The target is an SMI1/KNR4 family protein from Bacteroidaceae.

Target sequence: MNATNFVKTFIEITPTKKDYQEKAPDLDSIIDILVNNHKIGKKNVHTDVPEKDAILDLIFNYDVSSLEIQNFKFNKEDDVTENDNFIFVGWEEAFPFAISKQTGEIVETDWGTPDYIVNYLAKDQESFLEALIELEKLDQKRLFDSITDEEEDEVAKKIQSIIGGEKYQLYQ

Starting minibinder: GFSRFERERRARLAVALAELEEMPSTPERDDLPELSRAFLASDEPNSVRARFLLFGVERLVYG

Modelled complex:
């Protein structure tokens, strides 16, 4: 999934504030905070990024400062850092995540030892974004449509296939 | 009954609520412990409400 399709799909599937208010009308201020942390904005500039570099295209050409999916946050363009081995593009809670320069894989590293890989998230940037969309769709079903344990397990299998197999762990 | 996901979220809320109740009260979020206790005591399957209560309580406990 390239950055353009990721943004279009995210906007199409994201619930409105009204959808949340119907379920929890007395929690309006908390709804506001979460809705405001669940957005992708436009930028007035364009940076040429190869289409396969979908995470970098997203960061450089869209406003991701108010975007969090599950516990994944992207770095703003000015906050992207790199060393000889990795381009650090975001965080899952306290763990930085990065693009491996050598393999193209998406990994989590240890903040105190940034060359130490603690987890493999996805085989490439496009697969990472596709998996995040599936997590967002799952979150909608969890919130609005009721979901069975069997349906949860089927989505987990789909995500596992998207990210590249048993080496990788993104869901959970 | 509750799904595995719903049970896990309710359990996480219960843990965070117990931590919040050991902290000094603040005027801004004094109603969150009461709302969370009422929700956890009920059998109401409301995943949206659970999500927002959990977010509110964990933000106060963990930042």
């Amino acid at each position: 999934m390239n950055a353009t399709n990721f943004v279009k799909t995210f906007i199409e599937i994201t619930p409105t504030k009204k959808d949340y208010q119907e379920k929890a009308p007395d929690l309006d201020s908390i709804i506001d905070i979460l809705v405001n942390n669940h957005k992708i904005g436009k930028k007035n500039v364009h940076t040429d990024v190869p289409e396969k570099d979908a995470i970098l295209d997203l960061i450089f050409n869209y406003d991701v400062s108010s975007l969090e999916i599950q516990n994944f946050k992207f770095n703003k363009e000015d906050d992207v850092t790199e060393n000889d081995n990795f381009i650090f593009v975001g965080w899952e809670e306290a763990f930085p995540f990065a693009i491996s320069k050598q393999t193209g894989e998406i990994v989590e590293t240890d903040w105190g030892t940034p060359d130490y890989i603690v987890n493999y998230l996805a085989k490439d940037q496009e697969s990472f974004l596709e998996a995040l969309i599936e997590l967002e769709k799952l979150d909608q079903k969890r919130l609005f449509d009721s979901i069975t344990d069997e349906e949860e397990d089927e989505v987990a299998k789909k995500i596992q296939s998207i990210i590249g197999g048993e080496k990788y762990q993104l869901y959970q | 009954g509750f799904s595995r996901f719903e049970r896990e979220r309710r359990a996480r809320l219960a843990v965070a609520l117990a931590e919040l109740e050991e902290m000094p009260s603040t005027p801004e979020r004094d109603d969150l412990p009461e709302l969370s206790r009422a929700f956890l005591a009920s059998d109401e399957p409301n995943s949206v409400r659970a999500r927002f209560l959990l977010f509110g309580v964990e933000r106060l406990v963990y930042g």

All structures and binding effects here were computed, and it would take experiments to confirm them.

The first candidate, L35→D/R51→A, was predicted to weaken binding, so the starting design remained the reference, meaning the best design so far. Binder L35 in helix 2 had grazed target D26 and L27, while R51 in helix 3 had rested against target L143. The altered binder could not be placed reliably, so neither swap could be singled out.

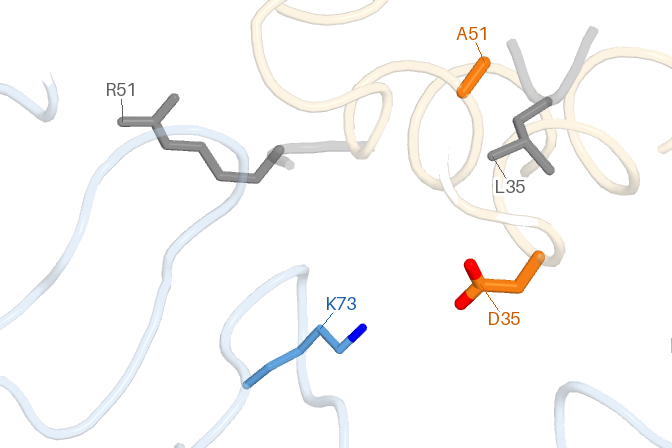
L35→D/R51→A near target K73, with the old binder laid onto the new pose, old side chains gray, new ones orange and target residues blue. Dashes in these pictures mark polar contacts in a single prediction; the text follows the consensus of the predictions, so the two can differ.

F55→R in helix 3 came out ahead in the prediction and became the reference. The phenylalanine had covered target I30, I33 and L34. Arginine kept L34, reached L143 and formed a salt bridge with target D139. Its long stem and charged tip plausibly suited this mixed surface, although the binder also shifted, changing contacts elsewhere.

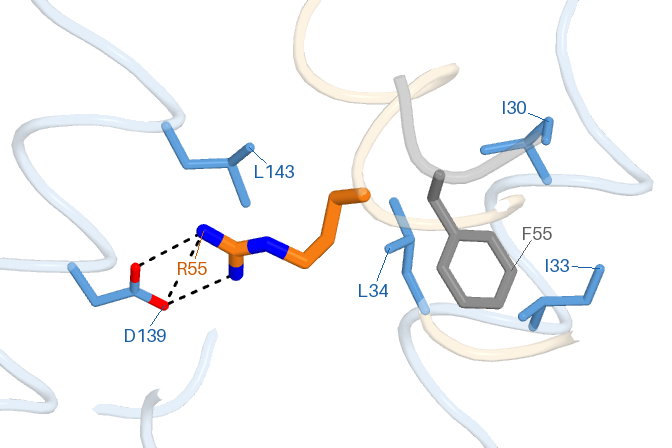
F55→R with target I30, I33, L34, D139 and L143.

With F52→L/R55→V, both in helix 3, predicted affinity increased greatly, and both swaps were carried forward. Binder F52 had contacted target Y20, K23, A24, L34, L143 and F144. In the shifted pose, leucine settled among target L27, I30, I31 and L34, while V55 met I30 and gave up the salt bridge. The smaller pair may have fitted this aliphatic patch better, but neither could take sole credit.

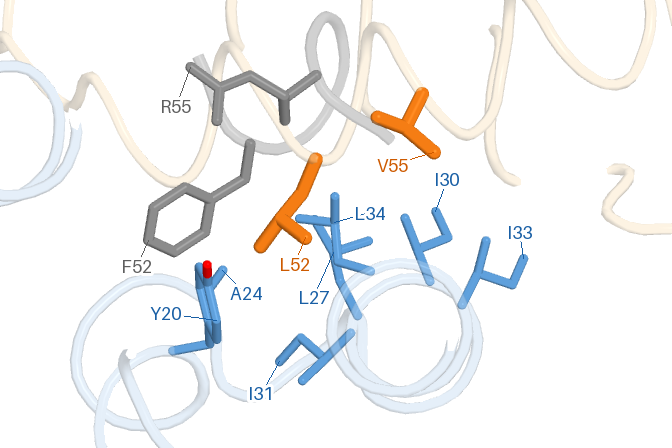
F52→L/R55→V with target Y20, A24, L27, I30, I31, I33 and L34.

R9→E in helix 1 was predicted to strengthen binding and entered the reference. Arginine had only brushed target L143, and glutamate made no lasting contact. However, binder R4 gained packing against target D149 and a salt bridge to D153, and no longer sat near the positive target R142. Binder S47 also gained a hydrogen bond to the R142 backbone. The benefit looked indirect, perhaps a better local charge balance.

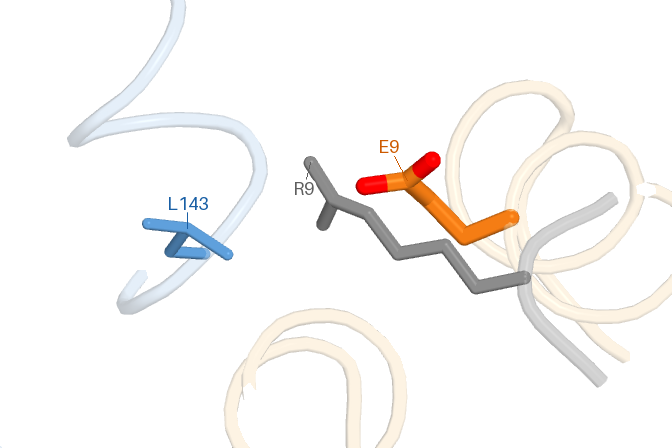
R9→E with target L143.

V55→F left predicted affinity about unchanged, so valine stayed. The ring extended this helix 3 position's reach from target I30 to I33 and L34 as well, and binder L52 picked up target Y20. Extra hydrophobic contact here apparently brought no net benefit.

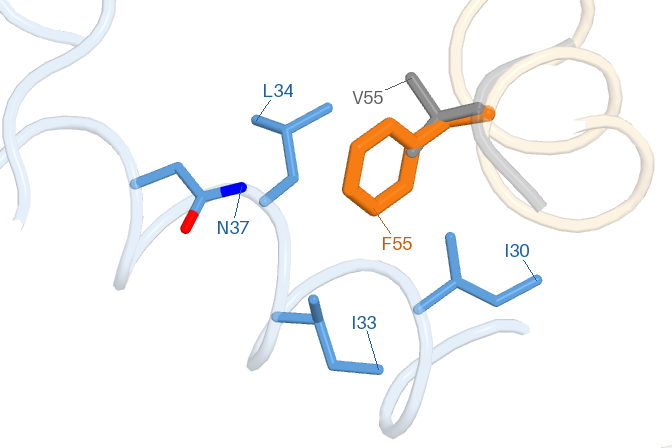
V55→F with target I30, I33, L34 and N37.

The modelled interface deteriorated sharply with V48→W/L52→T in helix 3. Binder V48 had nestled among target Y20, K23, L143 and F144, whereas tryptophan touched K23, A24 and L143, missing both aromatics. Threonine kept target L27 and I30 but lost I31. Excess bulk at 48 and added polarity at 52 were both plausible causes.

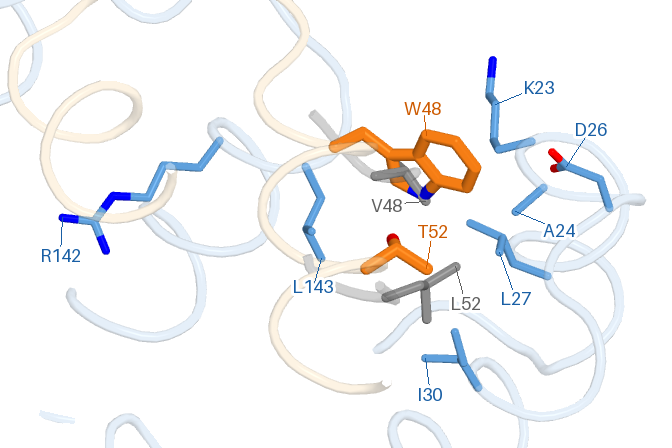
V48→W/L52→T with target K23, A24, D26, L27, I30, R142 and L143.

G56→W, further along helix 3, came out behind in the prediction. Glycine had scarcely reached target I30, while tryptophan lay against both L27 and I30. The contacts did not explain the decline, though fitting such a large ring may have carried a cost.

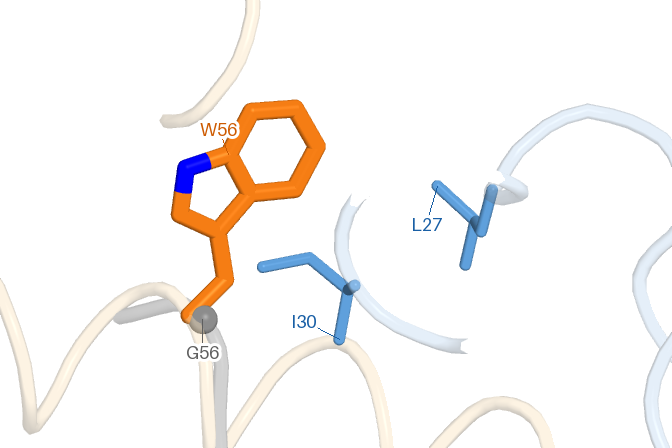
G56→W with target L27 and I30.

Predicted affinity decreased greatly with L32→V in helix 2. Leucine had skimmed target L27 and I30, and valine packed against I30. But the binder moved, losing its R4 salt bridge to target D153 and the hydrogen bonds from N46 and S47 to the target backbone. A β-branched residue, less suited to a helix, may have disturbed how the binder sat.

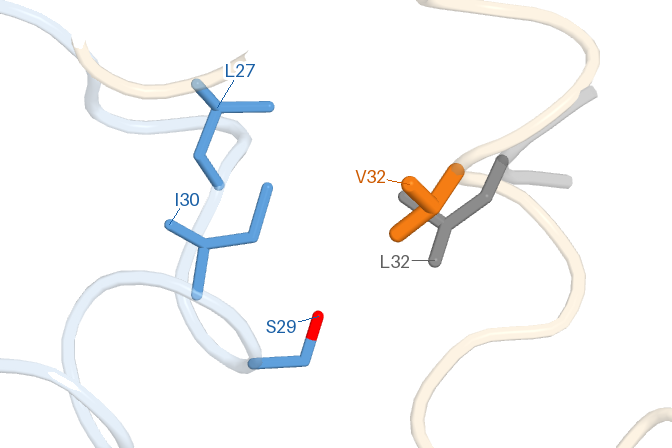
L32→V with target L27, S29 and I30.

R49→H in helix 3 was predicted to weaken binding substantially. Arginine had paired its charge with target D26 while lying against L27. Histidine touched target A24 and L27 but offered D26 only a hydrogen bond, and binder N46 and V48 lost their contacts with target K23 and Y20, respectively. This target loop seemed to favor a long, positively charged partner.

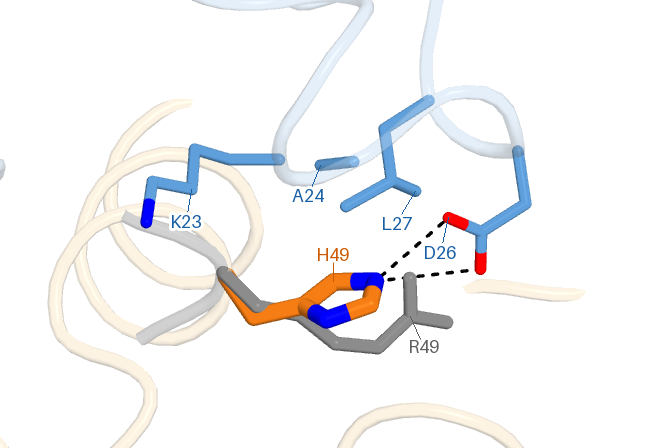
R49→H with target K23, A24, D26 and L27.

The candidate carrying F5→D in helix 1 came out far behind in the prediction. The ring had leaned on target R142 and L143, whereas aspartate only grazed I147. The pose changed, and binder R4 lost its packing with target D149 and its salt bridge to D153. A negative charge was apparently no substitute for the ring, even near an arginine.

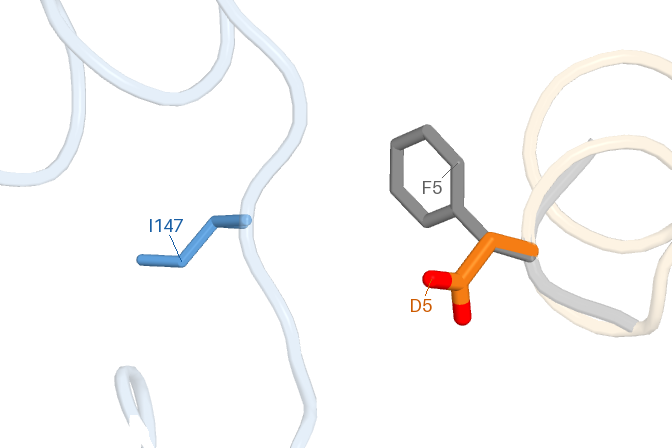
F5→D with target I147, the old binder laid onto the new pose.

L52→V came out about level in the prediction, and the reference kept leucine. From helix 3, valine retained target L27, I30 and I31 and added A24 and L34. Lost contacts at binder R4 and S47 may have offset that broader coverage.

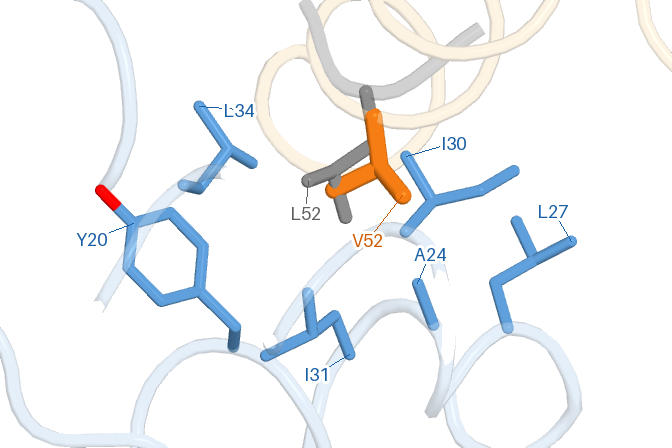
L52→V with target Y20, A24, L27, I30, I31 and L34.

With L32→M in helix 2, the modelled interface held steady, and the swap was not kept. Leucine had lightly touched target L27 and I30, and methionine just brushed L27. Set beside the valine result, this suggested that side-chain shape mattered more here than direct contact, since neither leucine nor methionine branches at the β-carbon.

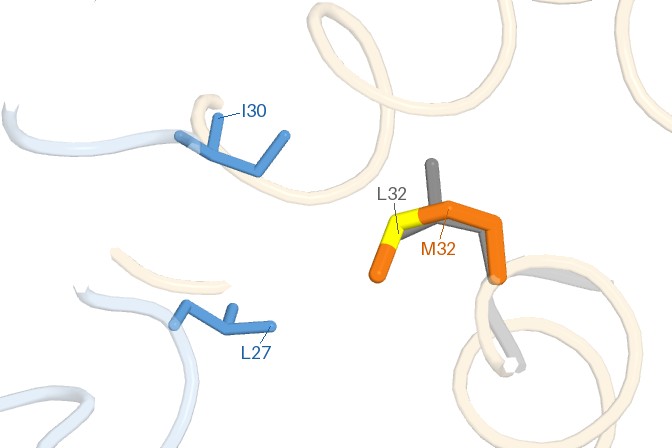
L32→M with target L27 and I30.

S47→P/L52→V made little difference to predicted affinity, so the reference stood. Proline kept contact with target L143 but could not reproduce serine's hydrogen bond to the R142 backbone, while valine again added target A24 and L34. As L52→V alone had also been neutral, proline appeared tolerated, probably because it sat at the start of helix 3, where its ring disrupts little.

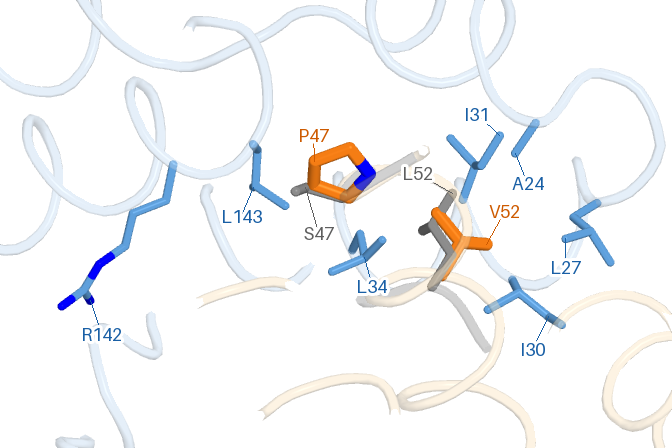
S47→P/L52→V with target A24, L27, I30, I31, L34, R142 and L143.

L53→F in helix 3 brought a large decrease in predicted affinity. Leucine had packed against target L27, but phenylalanine made only glancing contact with L27 and I30, and binder R49 lost its own packing on L27. The rigid ring probably fitted this spot poorly despite being hydrophobic.

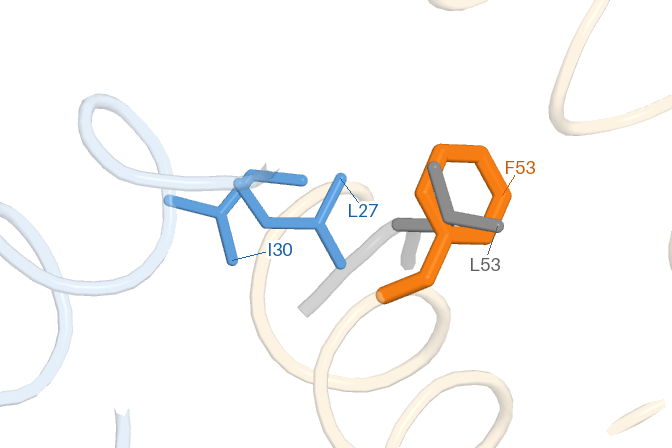
L53→F with target L27 and I30.

N46→E/L52→S was predicted to weaken binding greatly. Binder N46, in the loop before helix 3, had hydrogen-bonded to the backbone of target K23, while glutamate found no steady partner. Serine at 52 touched target L34 in place of L27, I30 and I31, and binder V55 left I30 as the pose shifted. The lost hydrogen bond, the lost hydrophobic packing or both could have been responsible.

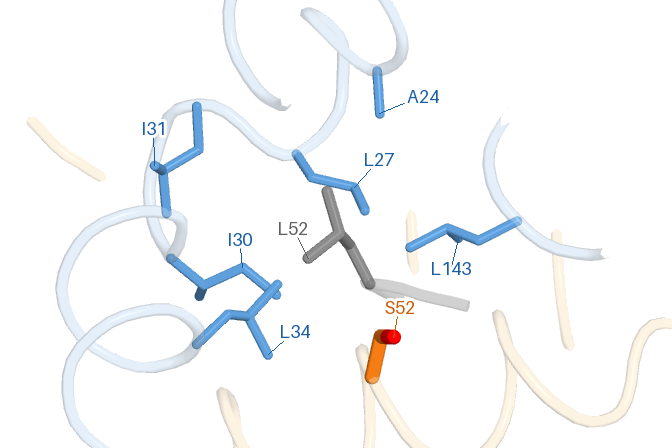
L52→S with target A24, L27, I30, I31, L34 and L143.

With F5→M in helix 1, the modelled interface deteriorated severely. Methionine did not maintain the ring's contacts with target R142 and L143. As with aspartate, the binder shifted and lost interactions at R4 and N46. Hydrophobicity alone therefore seemed insufficient, pointing to a need for the ring's broad, flat face.

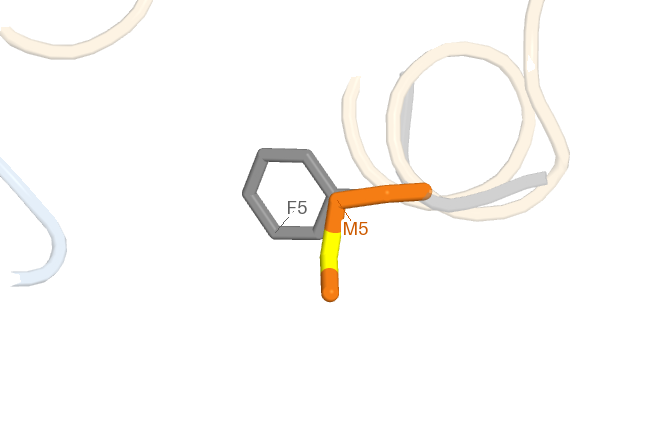
F5→M, with the old binder laid onto the new pose and no target residue close enough to draw.

The best design overall carried R9→E/F52→L/F55→V relative to the start. It came out far ahead of that design in the prediction, with a confidently modelled interface.

Final sequence: GFSRFEREERARLAVALAELEEMPSTPERDDLPELSRAFLASDEPNSVRARLLLVGVERLVYG

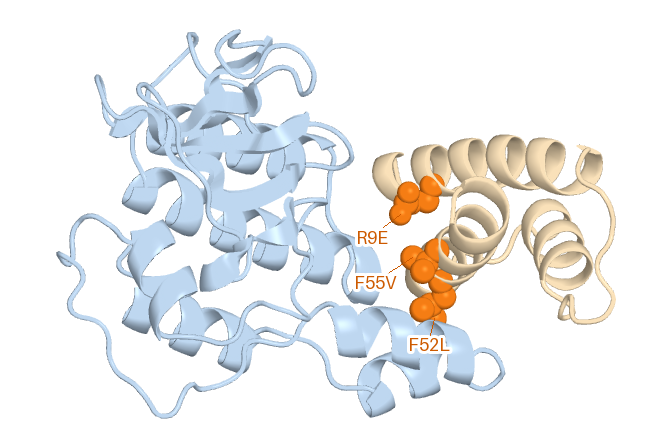
The final complex, with the target pale blue, the binder pale orange and side chains that differ from the start as orange spheres.

Overall, the predictions favored a binder whose helix 3 presented modestly sized aliphatic side chains: V48 among target Y20, K23, L143 and F144, leucine or valine at 52 against target L27, I30 and I31, and L53 against target L27. Binder position 55 accepted valine or phenylalanine. On helix 1, they favored phenylalanine at 5 against target R142 and L143, and glutamate over arginine at 9.

Around this core, the preferred model paired binder R49 with target D26, binder R51 with target D139, and binder R4 with target D149, E152 and D153. Binder N46 and S47 hydrogen-bonded to the target backbone, though the serine's bond appeared dispensable.

The predictions argued against aspartate or methionine at binder position 5, valine at 32, histidine at 49, and bulky aromatics at 53 or 56. Tryptophan at 48, small polar residues at 52, glutamate at 46, aspartate at 35 and alanine at 51 also looked unfavorable, but were seen only in paired swaps.